# A nanobody interface on arsenate reductase

## The target and its site

The target is an arsenate reductase from Alphaproteobacteria, possibly a single domain of the protein. The site is a largely helical surface, with small nonpolar residues at its center and charged ones around its edge. The binder is a 118-residue nanobody (VHH). Structures and binding outcomes alike are computed predictions, with no experimental measurements behind them.

Target sequence: MTLTYWHNPRCSKSREGLAFLREKGIHPEVREYMTDVPTKGELEAVVDKLRLDSPRGMMRTKEAAYKAQGLADVTAAGALIEAMIEEPRLIERPILVSETKAAIGRPTEKLLDAIPSGRS

Starting nanobody: QVQLQESGGGLVQAGGSLRLSCAASAAIFSAYNMGWYRQAPGKERAAAAAAYPDGRTFAADSVKGRFTISRDNAKNTVYLQMNSLKPEDTAVYYCAALGTSEDWKRYWGQGTQVTVSS

Backbone model:
Amino acid sequence: MTLTYWHNPRCSKSREGLAFLREKGIHPEVREYMTDVPTKGELEAVVDKLRLDSPRGMMRTKEAAYKAQGLADVTAAGALIEAMIEEPRLIERPILVSETKAAIGRPTEKLLDAIPSGRS
Amino acid sequence: QVQLQESGGGLVQAGGSLRLSCAASAAIFSAYNMGWYRQAPGKERAAAAAAYPDGRTFAADSVKGRFTISRDNAKNTVYLQMNSLKPEDTAVYYCAALGTSEDWKRYWGQGTQVTVSS
């Protein structure tokens, strides 16, 4: 089973989430997505695993970059995905990703939702 | 293919003012949000202000009340009036053409240095 943690070490909530997982004996592969930017396919998969109706649900909509780019007016899912690739700061963090699920760690305990139930 | 021409940077004392200009092609100017990003030494490039084709504007909290963005549609030029400048405003300022509702792309100018001395 592969767990990947989308981490921004400059974000306190992202650091808190990683520590929380490690305290519970969970050791995901760390992905520093701000420099190792996700591909289109990876973002599409996470949108699906988060069960979002739109990529907007995984975006930081209060960010200056979101507002400056007028993203609230954007309807096309592909355009929202491309915005996150061009500006990874727009991606909400932290995110824990498994083969079948993903969860945004806000609140931190939600990260556990990405872990498949026992022996599925 | 997309060309953005910035001007107006320079050295200024704290409390002073500068006005940045950015000209674009008519096609880009009419369709895209025009804005300014800045990158301070050792920091990530961050959005400072933007002007939408429909007349709406945005300014980041860090510059709100001090920076004013405006558009001159006849000259296809966006201006950033920077007042009450502080040393922390020191950065390279980039003009940007930012995607709109159906086509997300970003185009960048070459940047202009603004230096605010204490």

Numbering is sequential along each chain and follows no antibody scheme. Initially, the binder's complementarity-determining regions (CDRs) cover target Ala64, Lys67, Ala68 and Gln69, with CDR3 extending to Glu86 and Glu87. Binder Arg56 forms a salt bridge with target Asp73, as framework Glu44 does with target Arg10 and Arg89. Each candidate carries substitutions in the binder and is compared with the reference, the best design so far.

## Across the three CDRs

The first candidate is F58M/T100I/W104Y. In CDR2, Phe58 rests against target Ala64, Lys67 and Ala68; in CDR3, Thr100 grazes Val74, while Trp104 covers Gln69, Leu71, Glu82 and Ala83. Predicted binding is reduced. No reliable placement emerges, and the three substitutions cannot be judged separately.

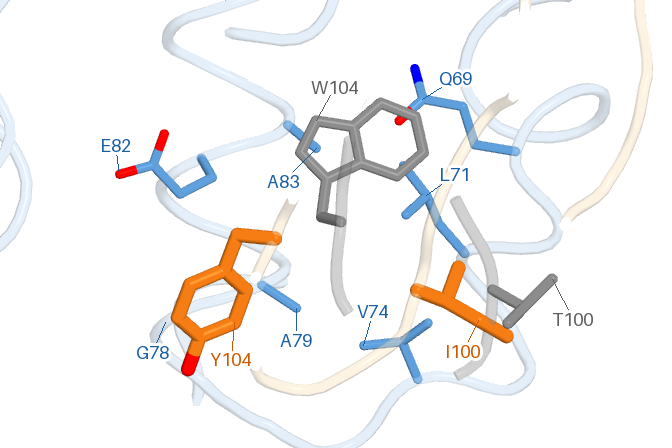
W104Y and T100I near target Gln69, Leu71, Val74 and Glu82, with old side chains gray, new ones orange and target residues blue. Here and below, any dashes link polar atoms that lie close in one sampled model; the text goes by what most predictions agree on, which may be fewer bonds.

N33E/L98V/S101H alters CDR1 Asn33, which hydrogen-bonds to the target backbone at Ala68 and Gln69; CDR3 Leu98, which lies against both residues; and Ser101, which skims target residues 73–76. Affinity is estimated to be lower than that of the starting design. The binding geometry is uncertain, but glutamate cannot donate hydrogen bonds as asparagine does, which may contribute.

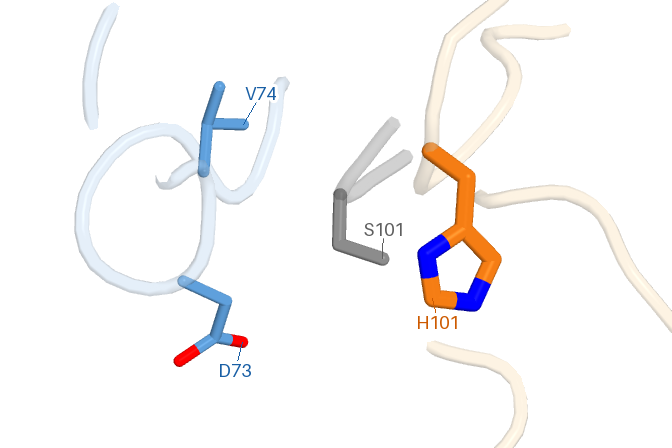
S101H beside target Asp73 and Val74, overlaid on the earlier design's pose.

F58M/E102Q/W104Y replaces the same two aromatic residues as before, together with CDR3 Glu102, which has no persistent target contact. Once these substitutions are made, the modelled interaction is strengthened, and this candidate becomes the reference. Met58 keeps the contacts of phenylalanine, Tyr104 exchanges target Glu82 for Val74 and Ala79, and Gln102 still makes no lasting contact. Framework Gly42, Glu44 and Ala47 gain contacts with target Arg10, Met34 and Ala65, respectively, although Asn33 loses its bond to Gln69. The contrast with the first candidate suggests that Ile100 is harmful, that removing the charge at 102 helps, or both.

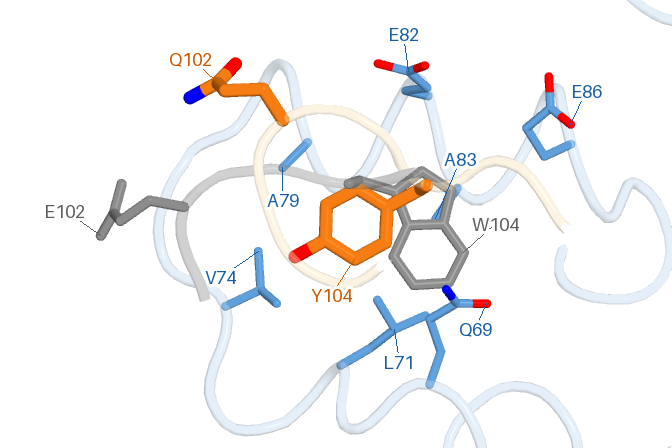
W104Y and E102Q with target Gln69, Leu71, Val74, Ala79 and Glu82.

Y52L/L98V/G99Y shortens Leu98 and changes two hydrogen-bonding residues. CDR2 Tyr52 bonds to the backbone of target Lys67 and leans on Gly70, while the backbone of CDR3 Gly99 bonds to Gln69. The prediction is that binding stays about the same, so the reference is retained. Leu52 only brushes the target, Val98 loses Ala68, and Tyr99 has no steady partner. New contacts from Thr100 to target Val74 and from Tyr104 to Gln69 may compensate.

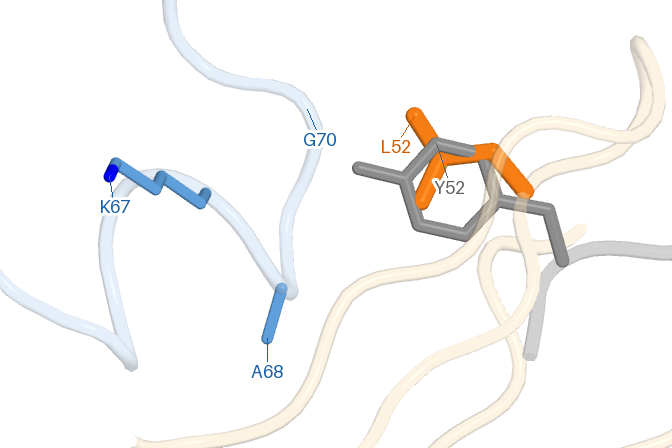
Y52L beside target Lys67, Ala68 and Gly70.

N33S/A50V/D103E changes Asn33, now bonded only to the backbone of target Ala68; CDR2 Ala50, which sits against that same alanine; and CDR3 Asp103, which lacks a regular contact. Introduced together, they give a severely compromised predicted affinity and no dependable model of the complex. Serine may be too short to reach, or valine too bulky, but neither is tested alone.

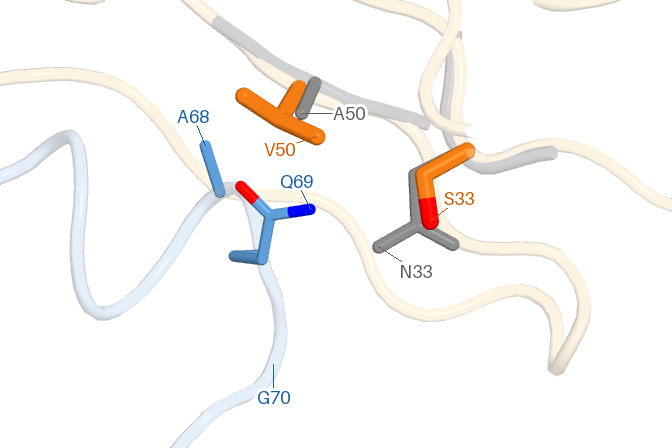
N33S and A50V near target Ala68, Gln69 and Gly70, overlaid on the earlier design's pose.

## The surface around target Ala68

Y52L is next applied alone, removing the ring that meets target Gly70 and the hydroxyl available to Lys67. Binding is expected to fall sharply, and the nanobody finds no convincing position. Losing both interactions is a plausible cause, though leucine is tolerated alongside L98V/G99Y, so its cost appears to depend on CDR3.

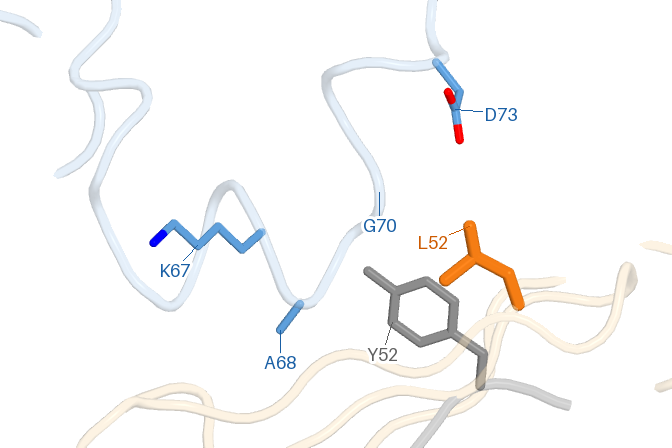
Y52L with target Lys67, Ala68, Gly70 and Asp73.

L98Q puts a polar amide in place of the leucine lying against target Ala68 and Gln69. Computed binding is reduced. Gln98 retains only Gln69, Asn33 shifts its bond from Ala68 to Gln69, and the backbone bonds of binder Gly42 and Gly99 disappear. The alanine's methyl group probably suits a nonpolar neighbor better.

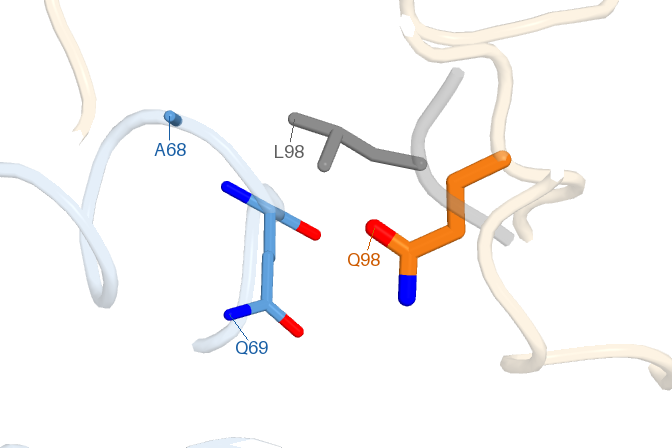
L98Q beside target Ala68 and Gln69.

M58I introduces a branched side chain where methionine spans target Ala64, Lys67 and Ala68. Its affinity is estimated to be lower than that of the reference. Ile58 touches the same residues and Tyr104 gains target Glu82, but Gly42, Glu44 and Gly99 lose their contacts with Arg10, Met34 and Gln69, respectively. Branching close to the backbone may subtly reseat the nanobody.

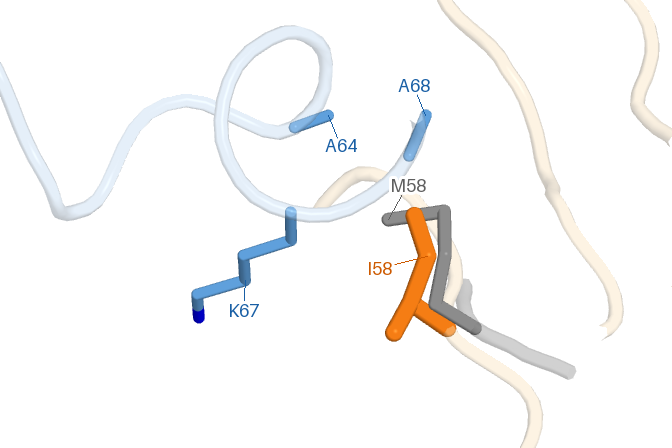
M58I against target Ala64, Lys67 and Ala68.

Y52R exchanges the tyrosine at target Lys67 and Gly70 for a flexible, positively charged residue. The predicted interaction is badly undermined, with no well-defined arrangement. Arginine can donate hydrogen bonds, but it may reproduce the ring's fit poorly and be repelled by the lysine.

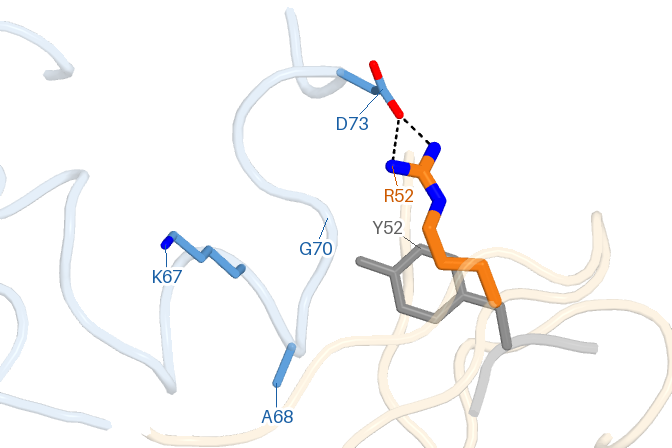
Y52R with target Lys67, Ala68, Gly70 and Asp73.

M58Y returns an aromatic ring to the position facing target Ala64, Lys67 and Ala68. The prediction is that it greatly weakens binding, and the complex cannot be modelled with assurance. Since phenylalanine is accommodated in the starting design, the added hydroxyl is a likelier problem than the ring itself.

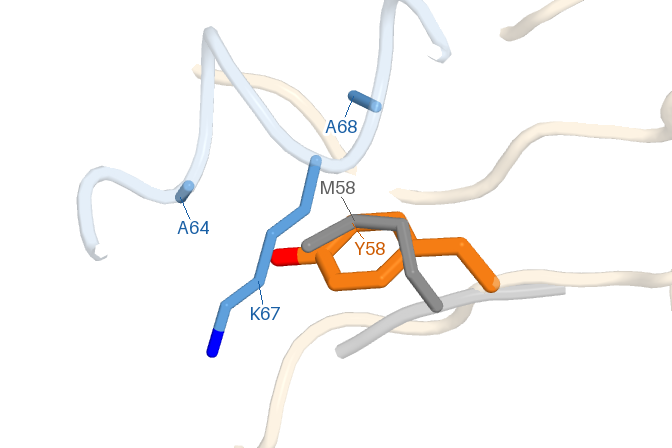
M58Y against target Ala64, Lys67 and Ala68.

N33Y replaces the small amide bonded to the backbone of target Ala68 with a large ring. It gives a strongly compromised predicted affinity, without a trustworthy docking geometry. Tyrosine probably cannot place its hydroxyl where asparagine holds its amide.

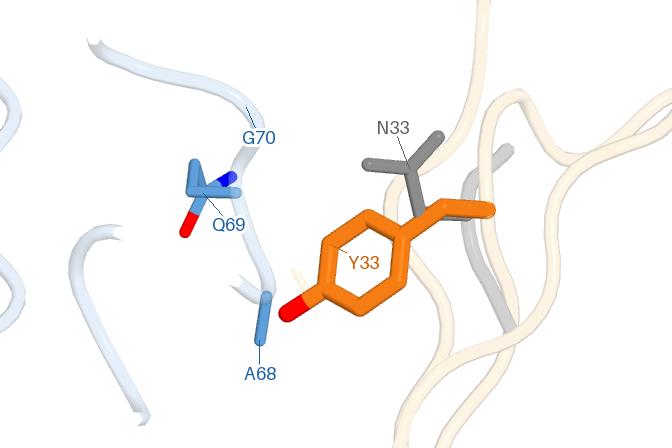
N33Y near target Ala68, Gln69 and Gly70, overlaid on the earlier design's pose.

## CDR3 and the adjoining CDR2 patch

R106Q neutralizes the CDR3 arginine that hydrogen-bonds to target Gln69 and forms a close salt bridge with Glu87. With this substitution, binding is expected to drop steeply, and no clear binding mode remains. Glutamine presumably offers too little to replace arginine's interactions with these residues.

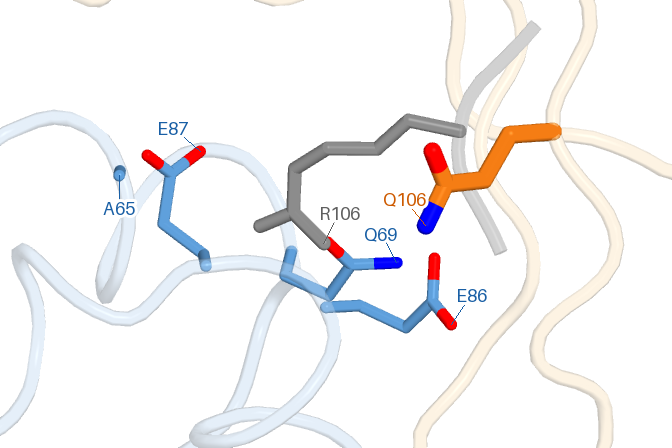
R106Q near target Gln69, Glu86 and Glu87, overlaid on the earlier design's pose.

L98Y/G99L/T100P rewrites three consecutive CDR3 residues, all touching target Gln69: Leu98, which also meets Ala68; Gly99, through its backbone; and Thr100, only lightly. Predicted binding is greatly reduced, and the nanobody's orientation is unresolved. Added bulk and a rigid proline could distort the loop, though their shares are unknown.

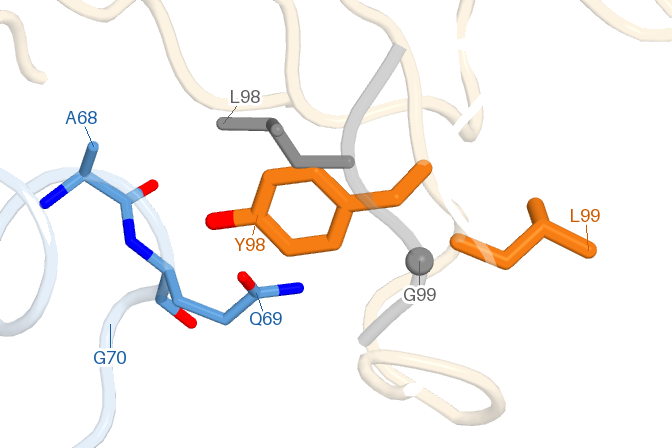
L98Y and G99L near target Ala68, Gln69 and Gly70, overlaid on the earlier design's pose.

G99L alone adds a side chain to the glycine whose backbone bonds to target Gln69. Affinity is estimated to be far below that of the reference, with no credible placement. The loop may rely on glycine's flexibility, but the earlier tolerance of Tyr99 with Y52L/L98V argues against a simple lack of room.

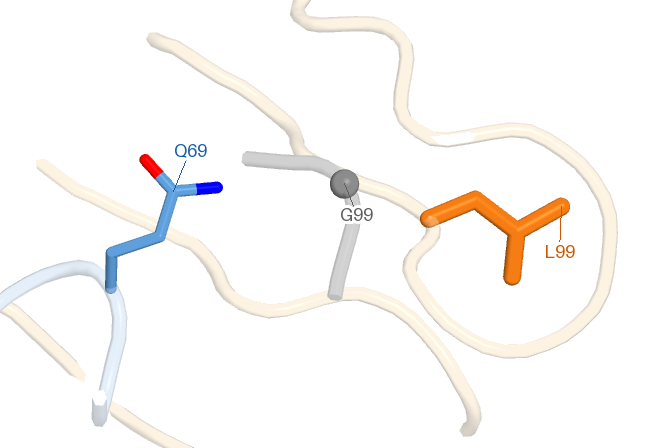
G99L beside target Gln69, overlaid on the earlier design's pose.

M58E brings a negative charge to the methionine's contact with target Ala64, Lys67 and Ala68. The modelled interaction is severely undermined, and the position on the target is uncertain. Any attraction to the lysine is probably outweighed by the cost of pressing a carboxylate against two alanines.

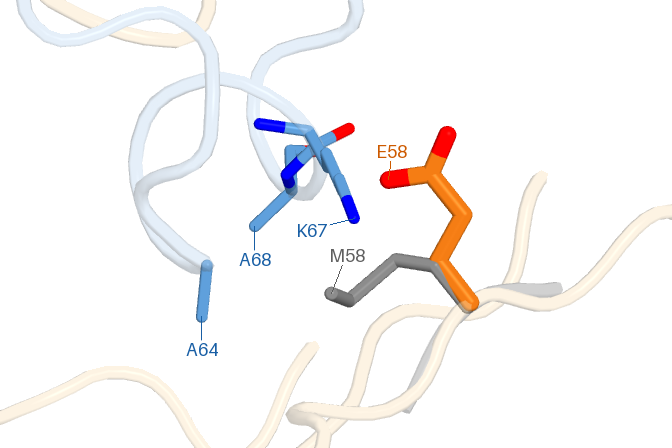
M58E near target Ala64, Lys67 and Ala68, overlaid on the earlier design's pose.

G99H places a polar ring at the glycine bonded to target Gln69. The prediction is that binding weakens greatly, again without a reliable complex. The similar outcomes with histidine and leucine point to backbone shape more than polarity, at least with this set of neighbors.

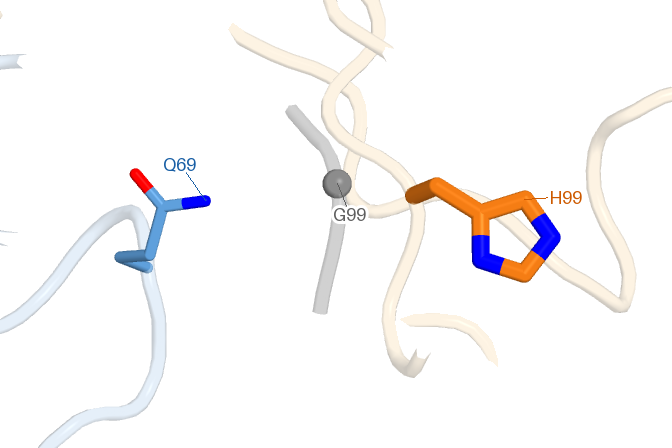
G99H beside target Gln69, overlaid on the earlier design's pose.

R106H substitutes a compact imidazole ring for the arginine linking target Gln69 and Glu87. It gives a greatly improved predicted affinity, and this candidate becomes the reference. His106 hydrogen-bonds to both residues, nestles against them and Glu86, and bonds to Glu86 through its backbone. Framework Tyr37 now meets target Glu87, and Thr100 engages Gln69 and Leu71, while Gly99 loses Gln69 and Tyr104 loses Gln69 and Leu71. The salt bridge is evidently dispensable; a snug ring may organize these polar contacts better than either flexible arginine or glutamine.

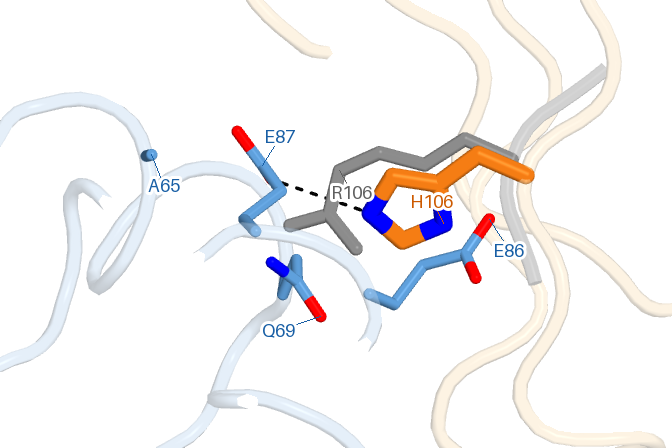
R106H with target Ala65, Gln69, Glu86 and Glu87.

## The assembled interface

The best design carries F58M/E102Q/W104Y/R106H. It is predicted to bind far better than the starting nanobody, although its interface is modelled with only moderate confidence.

Final nanobody: QVQLQESGGGLVQAGGSLRLSCAASAAIFSAYNMGWYRQAPGKERAAAAAAYPDGRTMAADSVKGRFTISRDNAKNTVYLQMNSLKPEDTAVYYCAALGTSQDYKHYWGQGTQVTVSS

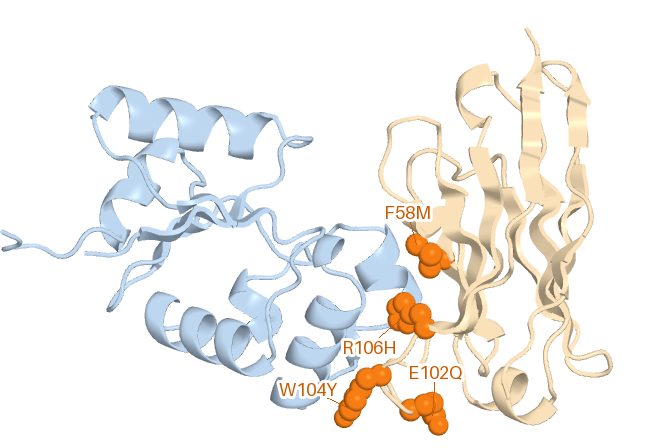
The whole final complex, with the target pale blue, the binder pale orange and side chains that differ from the start as orange spheres.

The predictions favor a close, mostly nonpolar fit over target Ala64, Ala65 and Ala68, supplied by binder Ala47, Ala50, Met58 and Leu98. Binder Asn33 and Tyr52 add hydrogen bonds to the target backbone, and appear to need a small amide and a hydroxyl-bearing ring, respectively. At target Gln69, Glu86 and Glu87, histidine at binder position 106 has the clearest individual support, assisted by Thr100 and Tyr37. Tyr104 covers target Ala79 and Glu82, but like Gln102 it is supported only in combination. Binder Glu44 and Arg56 maintain salt bridges to target Arg89 and Asp73, whose importance is untested.

The predictions disfavor isoleucine, and especially tyrosine or glutamate, at binder position 58, as well as tyrosine at 33 and glutamine at 98 or 106. They also favor keeping Tyr52 and Gly99, since every single substitution tried at either position carries a large computed cost.